# Fitting a minibinder to a helical surface of a Thermofilum DUF47 protein

The site on the DUF47 family protein from Thermofilum posed a problem of mixed chemistry. Its mostly helical surface placed methionine, leucine, isoleucine and phenylalanine beside serines and charged side chains. A binder covering such a surface displaces water from both kinds of group, which is generally favorable for hydrocarbon and costly for polar atoms left without a partner.

Target sequence: MSSIPQLVEKIAGMVPGFRGYSGGSLSADDQLIRKKVSLILDEARLRVERLEFNVKRKNVSLGLRLDDLRIELMKASQLLKQPGASSPGKASIDDESLQRLLEEDLKLISTASRIFERVVALTPALEPKEFLEKVNEAISLVVEAENVIRERDNLLKRVLLETP

Starting minibinder, 69 residues: NEDNAFALVQIAFAQAQLEEGDVDDPEERKKYLKSQKKSLKQSRKKVKDESIKKQIDQELKKIDEALAQ

Here is the predicted structure of the unmutated complex.
């Protein structure tokens, strides 16, 4: 189990400017995480769109499943672009909640990066069955990312409500 | 591997930044390229896949050339 300083260091290496939710930076750091992950998901979506254009002309069924992946990526990205709970300014976070939030951040960045890796691996040269399997795996990862986003948002809401 | 996946993301962002070339402010472009260079170096330290390391080195060289202009 990684310590809070180790988690902060790892995330800061992936998200420039991240300060570990210290010194009243909860809202600013939340925005950095949301922005970074949404950019990864949007880049994946754009690649799916280009692939869908080519695949749909040859195999409608695969094109429709790629459309499902594109839609799921858009949903996940939009969850991140919605305003988080308004913070009335300073919010403090206890160490247990901080460690959990940092772990959720790493999981979210990792999951988004793995989604991107799976999208890059999709090529028209794949056998249709293998192509479909890889698309279905990518969709499952996007759903996992959505669940992490929701869990993360619930944690942030709880932290803000506990601040008198 | 999570490090490999994230490195591929950073490579793609660097490529898009180098190819886009529509940032009018030379200082903003340099700031962004320096940030991408830092991110790529950090990913290189964590990645074990030699093919991905070579791709990172290629992008770093292109960034250095762009910063020298």

All structures and binding outcomes here came from computed models of the complex, and none was measured. Each design was built on the incumbent, the best design up to that point, and compared with it.

## 1. Ala12Ile and Phe13Arg

By the calculations, Ala12Ile with Phe13Arg appeared to compromise binding severely. On the binder's first helix, Ala12 had rested against target Phe116, and Phe13 against target Lys36, Leu39 and Ile40. The variant could not be placed reliably on the target. A positive charge beside a lysine and two aliphatic residues was a plausible cause, but the substitutions were not tested separately. The starting design remained the incumbent.

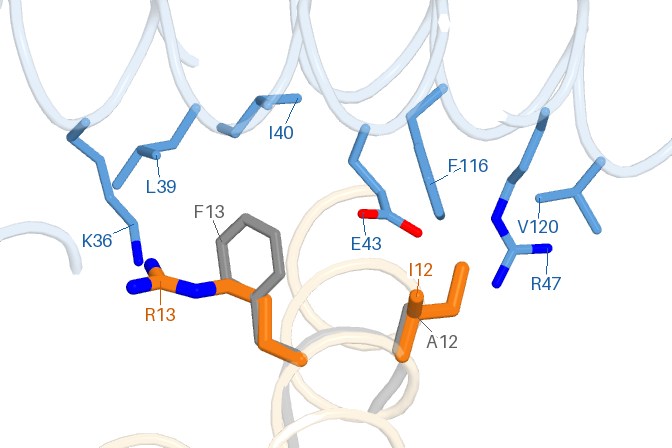
Ala12Ile and Phe13Arg overlaid on the earlier pose, with old side chains gray, new ones orange, and target residues, including Lys36, Leu39, Ile40 and Phe116, blue. These views use one predicted model apiece and draw its polar contacts as dashes; the text follows the consensus of the predictions, so the two can differ.

## 2. Ala12Phe

Once Ala12Phe was introduced, the design became a much tighter binder in the prediction. Alanine had reached only target Phe116, whereas the ring lay against both Phe116 and Glu43. Binder Phe6 also gained contact with target Ser110, and binder Gln10 formed a hydrogen bond to the backbone of target Gly13. The larger side chain probably filled space left open beside the target's aromatic ring. This design became the incumbent.

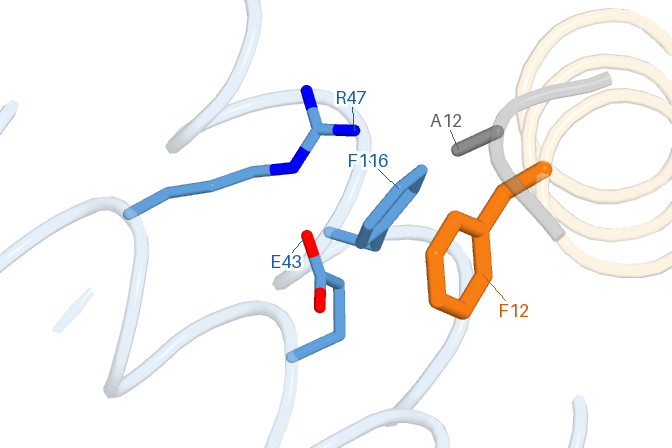
Ala12Phe beside target Glu43, Arg47 and Phe116.

## 3. Phe6His and Leu8Val

Phe6His and Leu8Val together rendered the modelled binder far less sticky toward the target. Binder Phe6 had covered target Met14, Ile109, Ser110 and Ser113, while binder Leu8 had met target Phe116 and Glu117. No dependable binding arrangement emerged for the variant. The more polar ring, the shorter branched side chain or both might have unsettled the first helix. Neither substitution was kept.

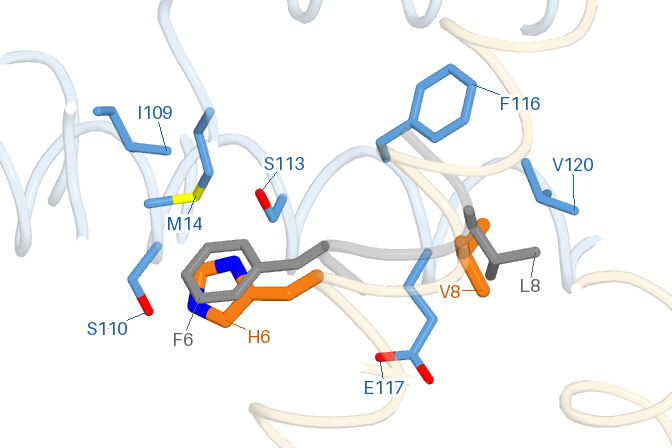
Phe6His and Leu8Val with target Met14, Ile109, Ser113, Phe116 and Glu117.

## 4. Gly21Lys and Ser35Ala

In simulations of the complex, the variant carrying Gly21Lys and Ser35Ala was predicted to bind more favorably than the incumbent. Binder position 21, in a loop, had no lasting contact with the target as either residue. On the second helix, Ser35 had only grazed target Pro16, and alanine settled against it, a reasonable pairing of a methyl group with a nonpolar ring.

The hydrogen bond from binder Gln10 also moved from the backbone of target Gly13 to that of Met14, and contact with target Leu39 passed from binder Phe13 to Phe12. Neither substitution could be credited alone, and both were carried forward.

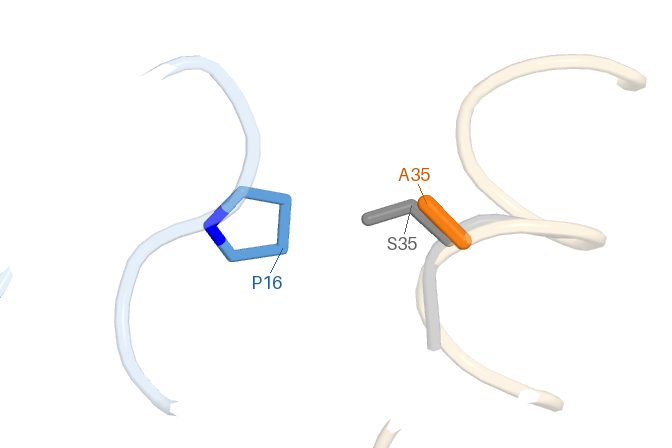
Ser35Ala next to target Pro16.

## 5. Phe12Tyr and Phe13Tyr

Incorporating Phe12Tyr and Phe13Tyr was predicted to reduce affinity. Binder Tyr12 stayed against target Glu43 and Phe116 but exchanged Leu39 for Ile40. Binder Tyr13 remained on target Lys36 and hydrogen-bonded to its backbone, while losing Ile40. The new bond possibly failed to repay the cost of bringing hydroxyls into a largely nonpolar patch, though the effects of the two rings could not be separated. The incumbent stood.

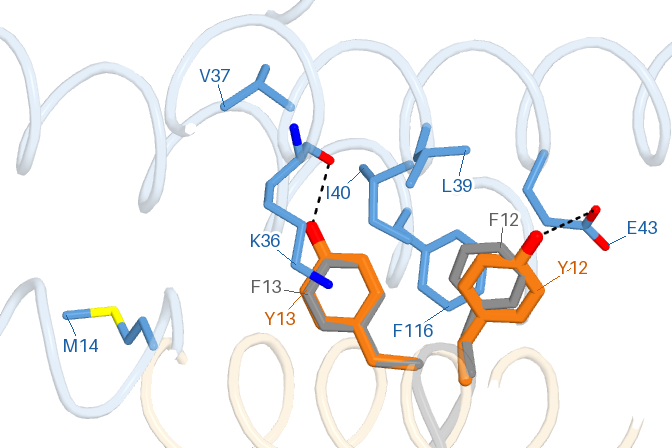
Phe12Tyr and Phe13Tyr among target Lys36, Leu39, Ile40, Glu43 and Phe116.

## 6. Glu2Trp and Phe13Tyr

According to the models, Glu2Trp with Phe13Tyr appeared to weaken binding greatly. Near the start of the first helix, Glu2 had hydrogen-bonded to target Ser110; tryptophan gave this up and leaned on target Arg114. Binder Tyr13 kept the contacts with target Lys36 and Ile40 and again bonded to the Lys36 backbone, while binder Phe6 lost target Ile109. Losing the polar anchor might have added to a penalty from the tyrosine. The pair was discarded.

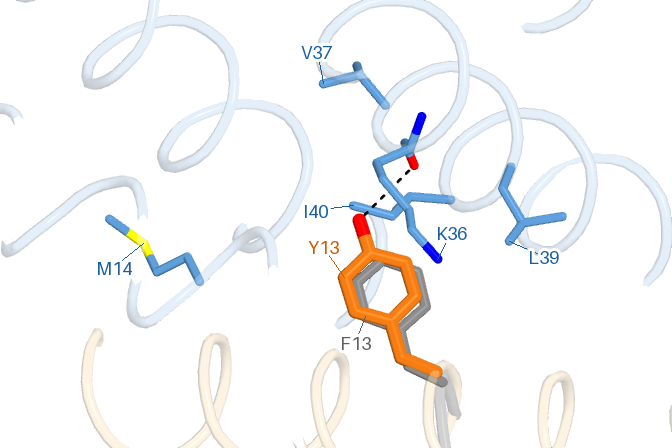
Phe13Tyr with target Met14, Lys36, Val37, Leu39 and Ile40.

## 7. Phe6Met

With Phe6Met in place, the design became a weaker binder in the calculation. Methionine retained target Met14, Ile109 and Ser110 but not Ser113. Further along the helix, binder Leu8 lost target Phe116, target Leu39 passed from binder Phe12 back to Phe13, and the bond from binder Gln10 returned to the backbone of target Gly13. The flexible side chain may have seated the helix less well despite being hydrophobic. Phe6 was retained.

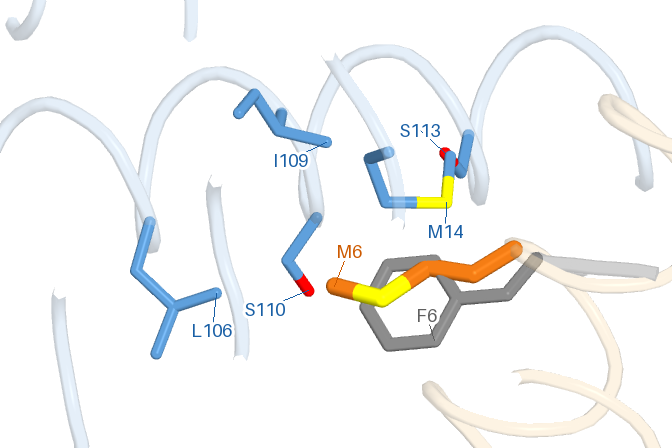
Phe6Met near target Met14, Leu106, Ile109, Ser110 and Ser113.

## 8. Phe6Asn

Phe6Asn left the binder less sticky toward the target, as modelled. Asparagine made a hydrogen bond to target Ser113 but gave up the ring's packing across Met14, Ile109, Ser110 and Ser113. An amide already bonds well to water, so the new interaction probably offered too little in exchange for the nonpolar contact. The incumbent was unchanged.

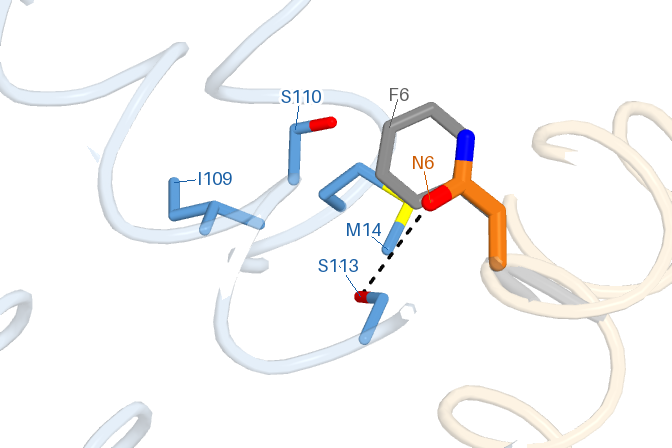
Phe6Asn with target Met14, Ile109, Ser110 and Ser113.

## 9. Phe6Tyr and Phe12Asn

In the simulated complex, the variant with Phe6Tyr and Phe12Asn was expected to bind far less favorably than the incumbent. Binder Tyr6 hydrogen-bonded to the backbone of target Met14 but lost Ser110. Binder Asn12 bonded to target Glu43 and Arg47 and still touched Phe116, but no longer reached Leu39, which binder Phe13 picked up. Binder Leu8 lost target Phe116, and binder Gln10 left target Met14 to bond with Lys36. The added hydrogen bonds apparently did not make up for the lost packing, and both substitutions were dropped.

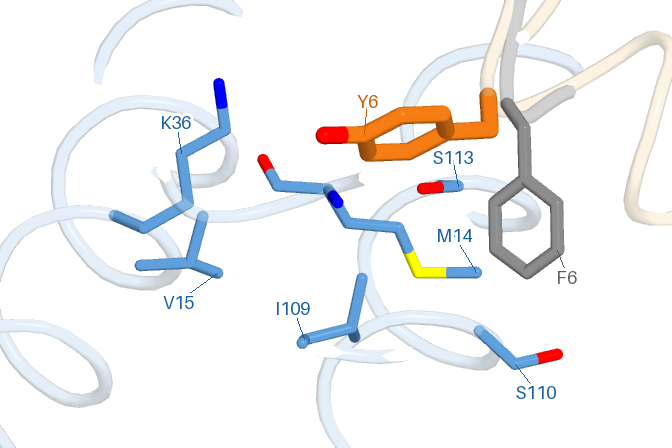
Phe6Tyr beside target Met14, Lys36, Ile109, Ser110 and Ser113.

## 10. Ala5Tyr

Incorporating Ala5Tyr sharply reduced the computed affinity. At this first-helix position, alanine and tyrosine touched the same target residues, Ser113, Arg114 and Glu117, so the contacts alone did not explain the loss. One possibility was that a methyl group let the helices approach closely and the bulky ring hindered that fit. Ala5 stayed.

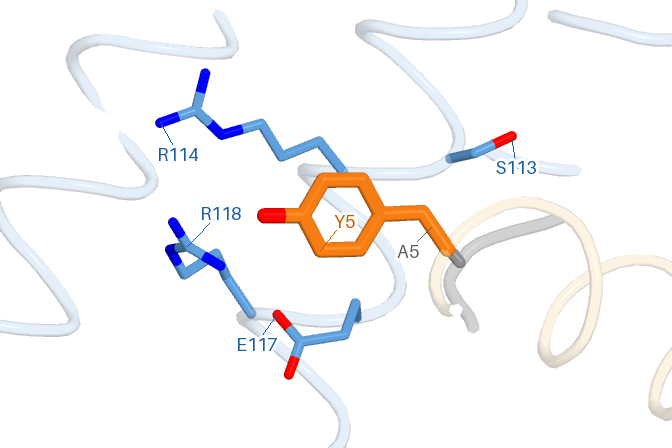
Ala5Tyr opposite target Ser113, Arg114, Glu117 and Arg118.

## 11. Val9Tyr

Judged by the prediction, Val9Tyr appeared to compromise binding badly. Binder Val9 had sat in the middle of the interface among target Met14, Ile40, Ser113 and Phe116. With tyrosine there, the binder's placement was too uncertain to assign contacts. A space suited to compact valine probably could not hold a long ring with a polar tip. The substitution was not kept.

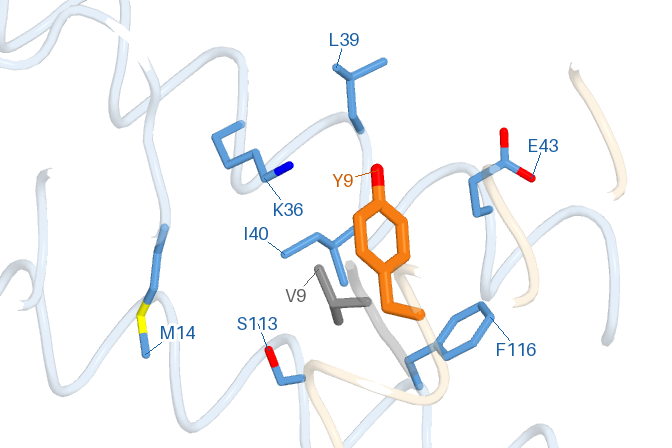
Val9Tyr with target Met14, Ile40, Ser113, Phe116 and their neighbors.

## 12. Phe13Leu

Once Phe13Leu was introduced, the design was expected to bind more weakly. The ring had lain against target Lys36 and Ile40, whereas leucine merely brushed Met14 and Leu39. Binder Gln10 gained a hydrogen bond to the backbone of target Gly13. Hydrophobic character alone seemed insufficient at binder position 13, where the reach and flat face of phenylalanine likely mattered. The incumbent held.

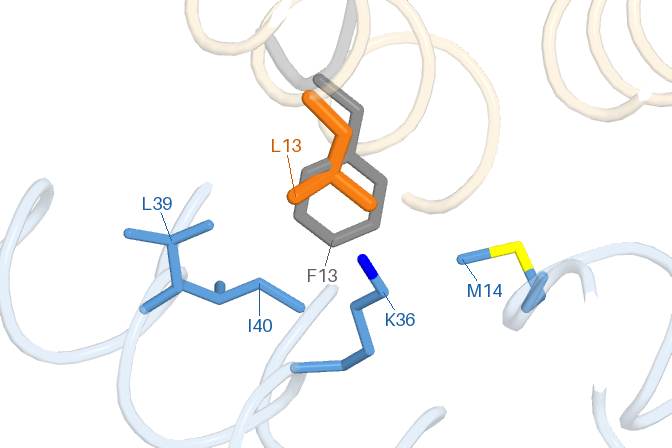
Phe13Leu near target Met14, Lys36, Leu39 and Ile40.

## 13. Phe6Val

In the model, Phe6Val rendered the binder about as sticky toward the target as before. Of the ring's target partners, valine kept only Met14, while binder Phe13 gained target Leu39. An aromatic ring therefore seemed dispensable here. The contacts did not explain why valine fared better than methionine, which had preserved more of them. With no clear gain, Phe6 remained.

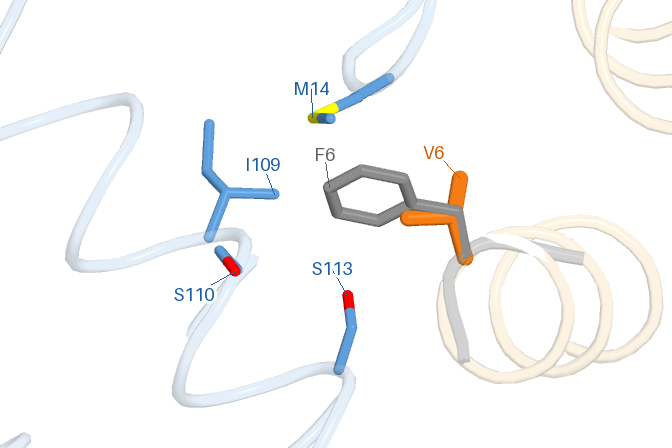
Phe6Val beside target Met14, Ile109, Ser110 and Ser113.

## 14. Phe6Ala

In simulations with the target, the Phe6Ala variant was predicted to bind less favorably than the incumbent. Alanine made only glancing contact with target Ser113 and lost Met14, Ile109 and Ser110. Taken with the valine result, this suggested that binder position 6 needed enough nonpolar bulk, suitably shaped, to reach target Met14. The alanine was not carried forward.

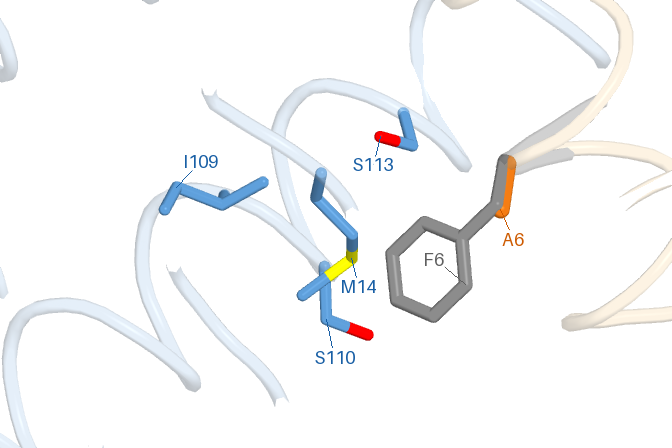
Phe6Ala opposite target Met14, Ile109, Ser110 and Ser113.

## 15. Gln10Leu

Incorporating Gln10Leu was predicted to boost affinity. On the first helix, glutamine had both touched target Met14 and hydrogen-bonded to its backbone. Leucine kept the packing without the bond, and binder Phe13 regained target Leu39. The glutamine had switched partners between designs, hinting that its bond was worth little, and leucine probably covered the methionine at a lower cost in shedding water. This design became the incumbent.

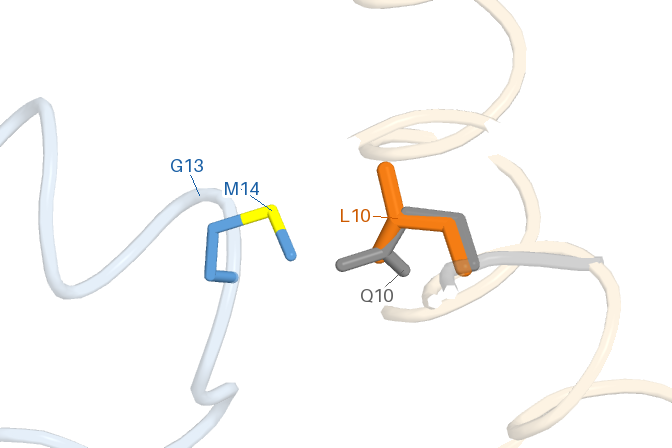
Gln10Leu next to target Gly13 and Met14.

## 16. Gln17Val and Gln36Tyr

By the calculations, Gln17Val with Gln36Tyr appeared to be roughly neutral. Position 17, on the binder's first helix, made no persistent target contact before or after. On the second helix, Gln36 had also been unengaged, but tyrosine met target Pro16 and hydrogen-bonded to target Lys36. Binder Tyr32 lost its own bond to that lysine, so one interaction may simply have replaced another. Neither substitution was adopted.

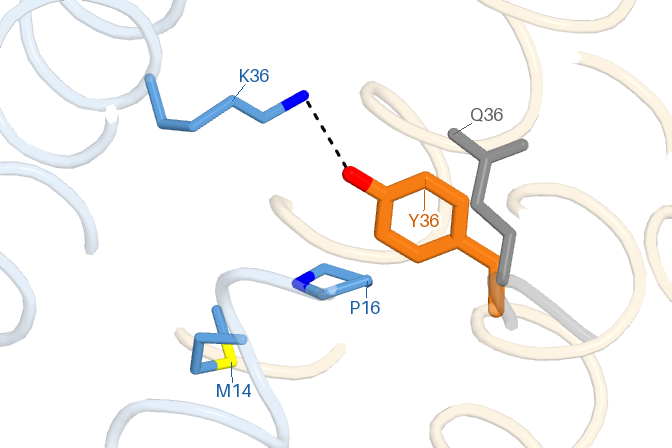
Gln36Tyr with target Met14, Pro16 and Lys36.

## 17. Asn1Ser

With Asn1Ser introduced, the design became neither a clearly tighter nor a clearly weaker binder in the prediction. Asparagine at the binder's amino terminus had no stable partner on the target, and serine only skimmed target Glu117. Exchanging small polar residues at this edge presumably changed little. The incumbent was retained.

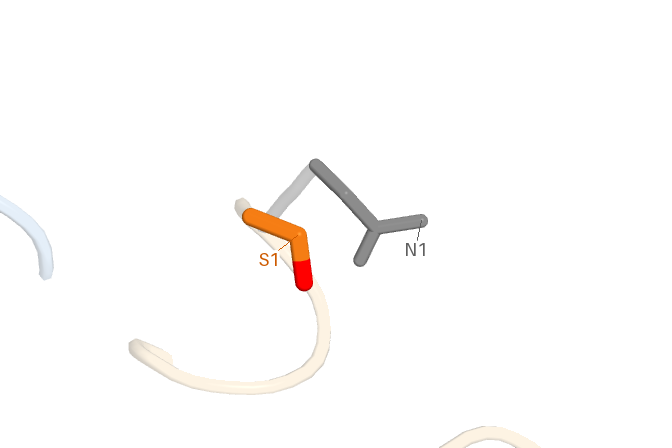
Asn1Ser, with no target residue near enough to be drawn.

## 18. Gln36Tyr and Ser39Gly

Gln36Tyr and Ser39Gly left the modelled binder about as sticky as the incumbent. Binder Tyr36 again reached target Pro16 and took over the bond to target Lys36 from binder Tyr32. Also on the second helix, Ser39 had hydrogen-bonded to the backbone of target Gly13, which the new glycine scarcely touched. Either that bond contributed little or the tyrosine offset its loss. The pair was not kept.

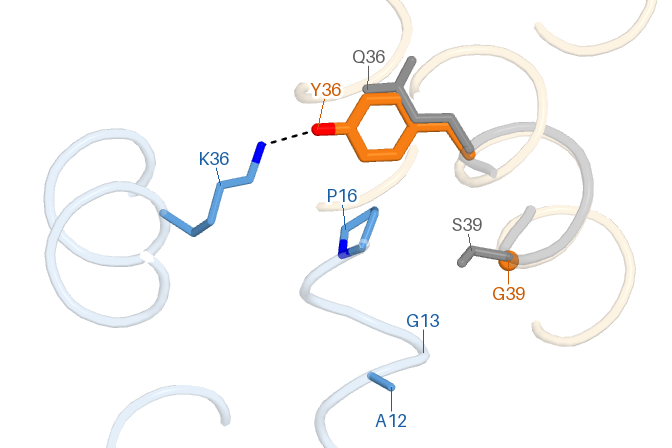
Gln36Tyr and Ser39Gly beside target Ala12, Gly13, Pro16 and Lys36.

## The resulting binder

Design 15 was the best overall, with predicted binding far better than that of the starting design. It carried Gln10Leu, Ala12Phe, Gly21Lys and Ser35Ala, and its interface was modelled with confidence.

Final sequence: NEDNAFALVLIFFAQAQLEEKDVDDPEERKKYLKAQKKSLKQSRKKVKDESIKKQIDQELKKIDEALAQ

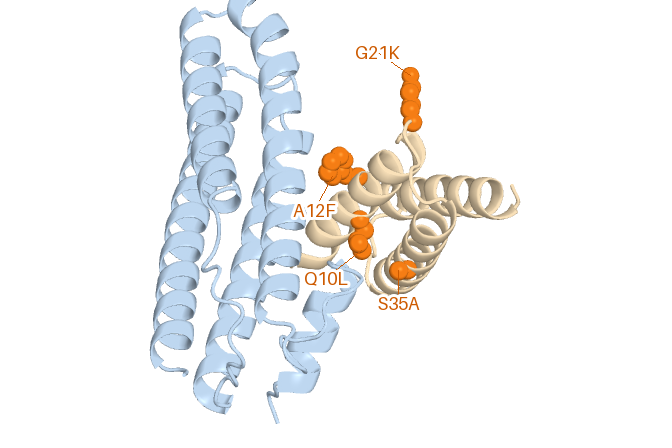
The whole final complex, with the target pale blue, the binder pale orange and the side chains that differ from the start shown as orange spheres.

## What this target wanted from a binder

The predictions favored a nonpolar face on the binder's first helix, with size matched to position. Small residues suited the apparently close fits of Ala5 against target Ser113, Arg114 and Glu117, and of Val9 among target Met14, Ile40 and Phe116. Phenylalanine was preferred at binder positions 12 and 13, together spanning target Lys36, Leu39, Ile40, Glu43 and Phe116. Over target Met14, the models favored leucine at binder position 10 and phenylalanine or valine at position 6.

Around this core, the best model had binder Leu8 on target Phe116 and Glu117, and binder Tyr32 and Ala35 on target Pro16. Binder Glu2, Tyr32 and Ser39 hydrogen-bonded to target Ser110, Lys36 and the Gly13 backbone respectively, although the value of each bond was never isolated. The substitutions tried at binder positions 1, 17, 36 and 39 made little predicted difference.

The predictions argued against tyrosine at binder positions 5 and 9, leucine at 13, and methionine, asparagine or alanine at 6. Every design that put a more polar side chain at position 6, 12 or 13 also fared worse, though most of these carried paired substitutions. Across the center of this site, the models favored well-fitted nonpolar packing over additional hydrogen bonds.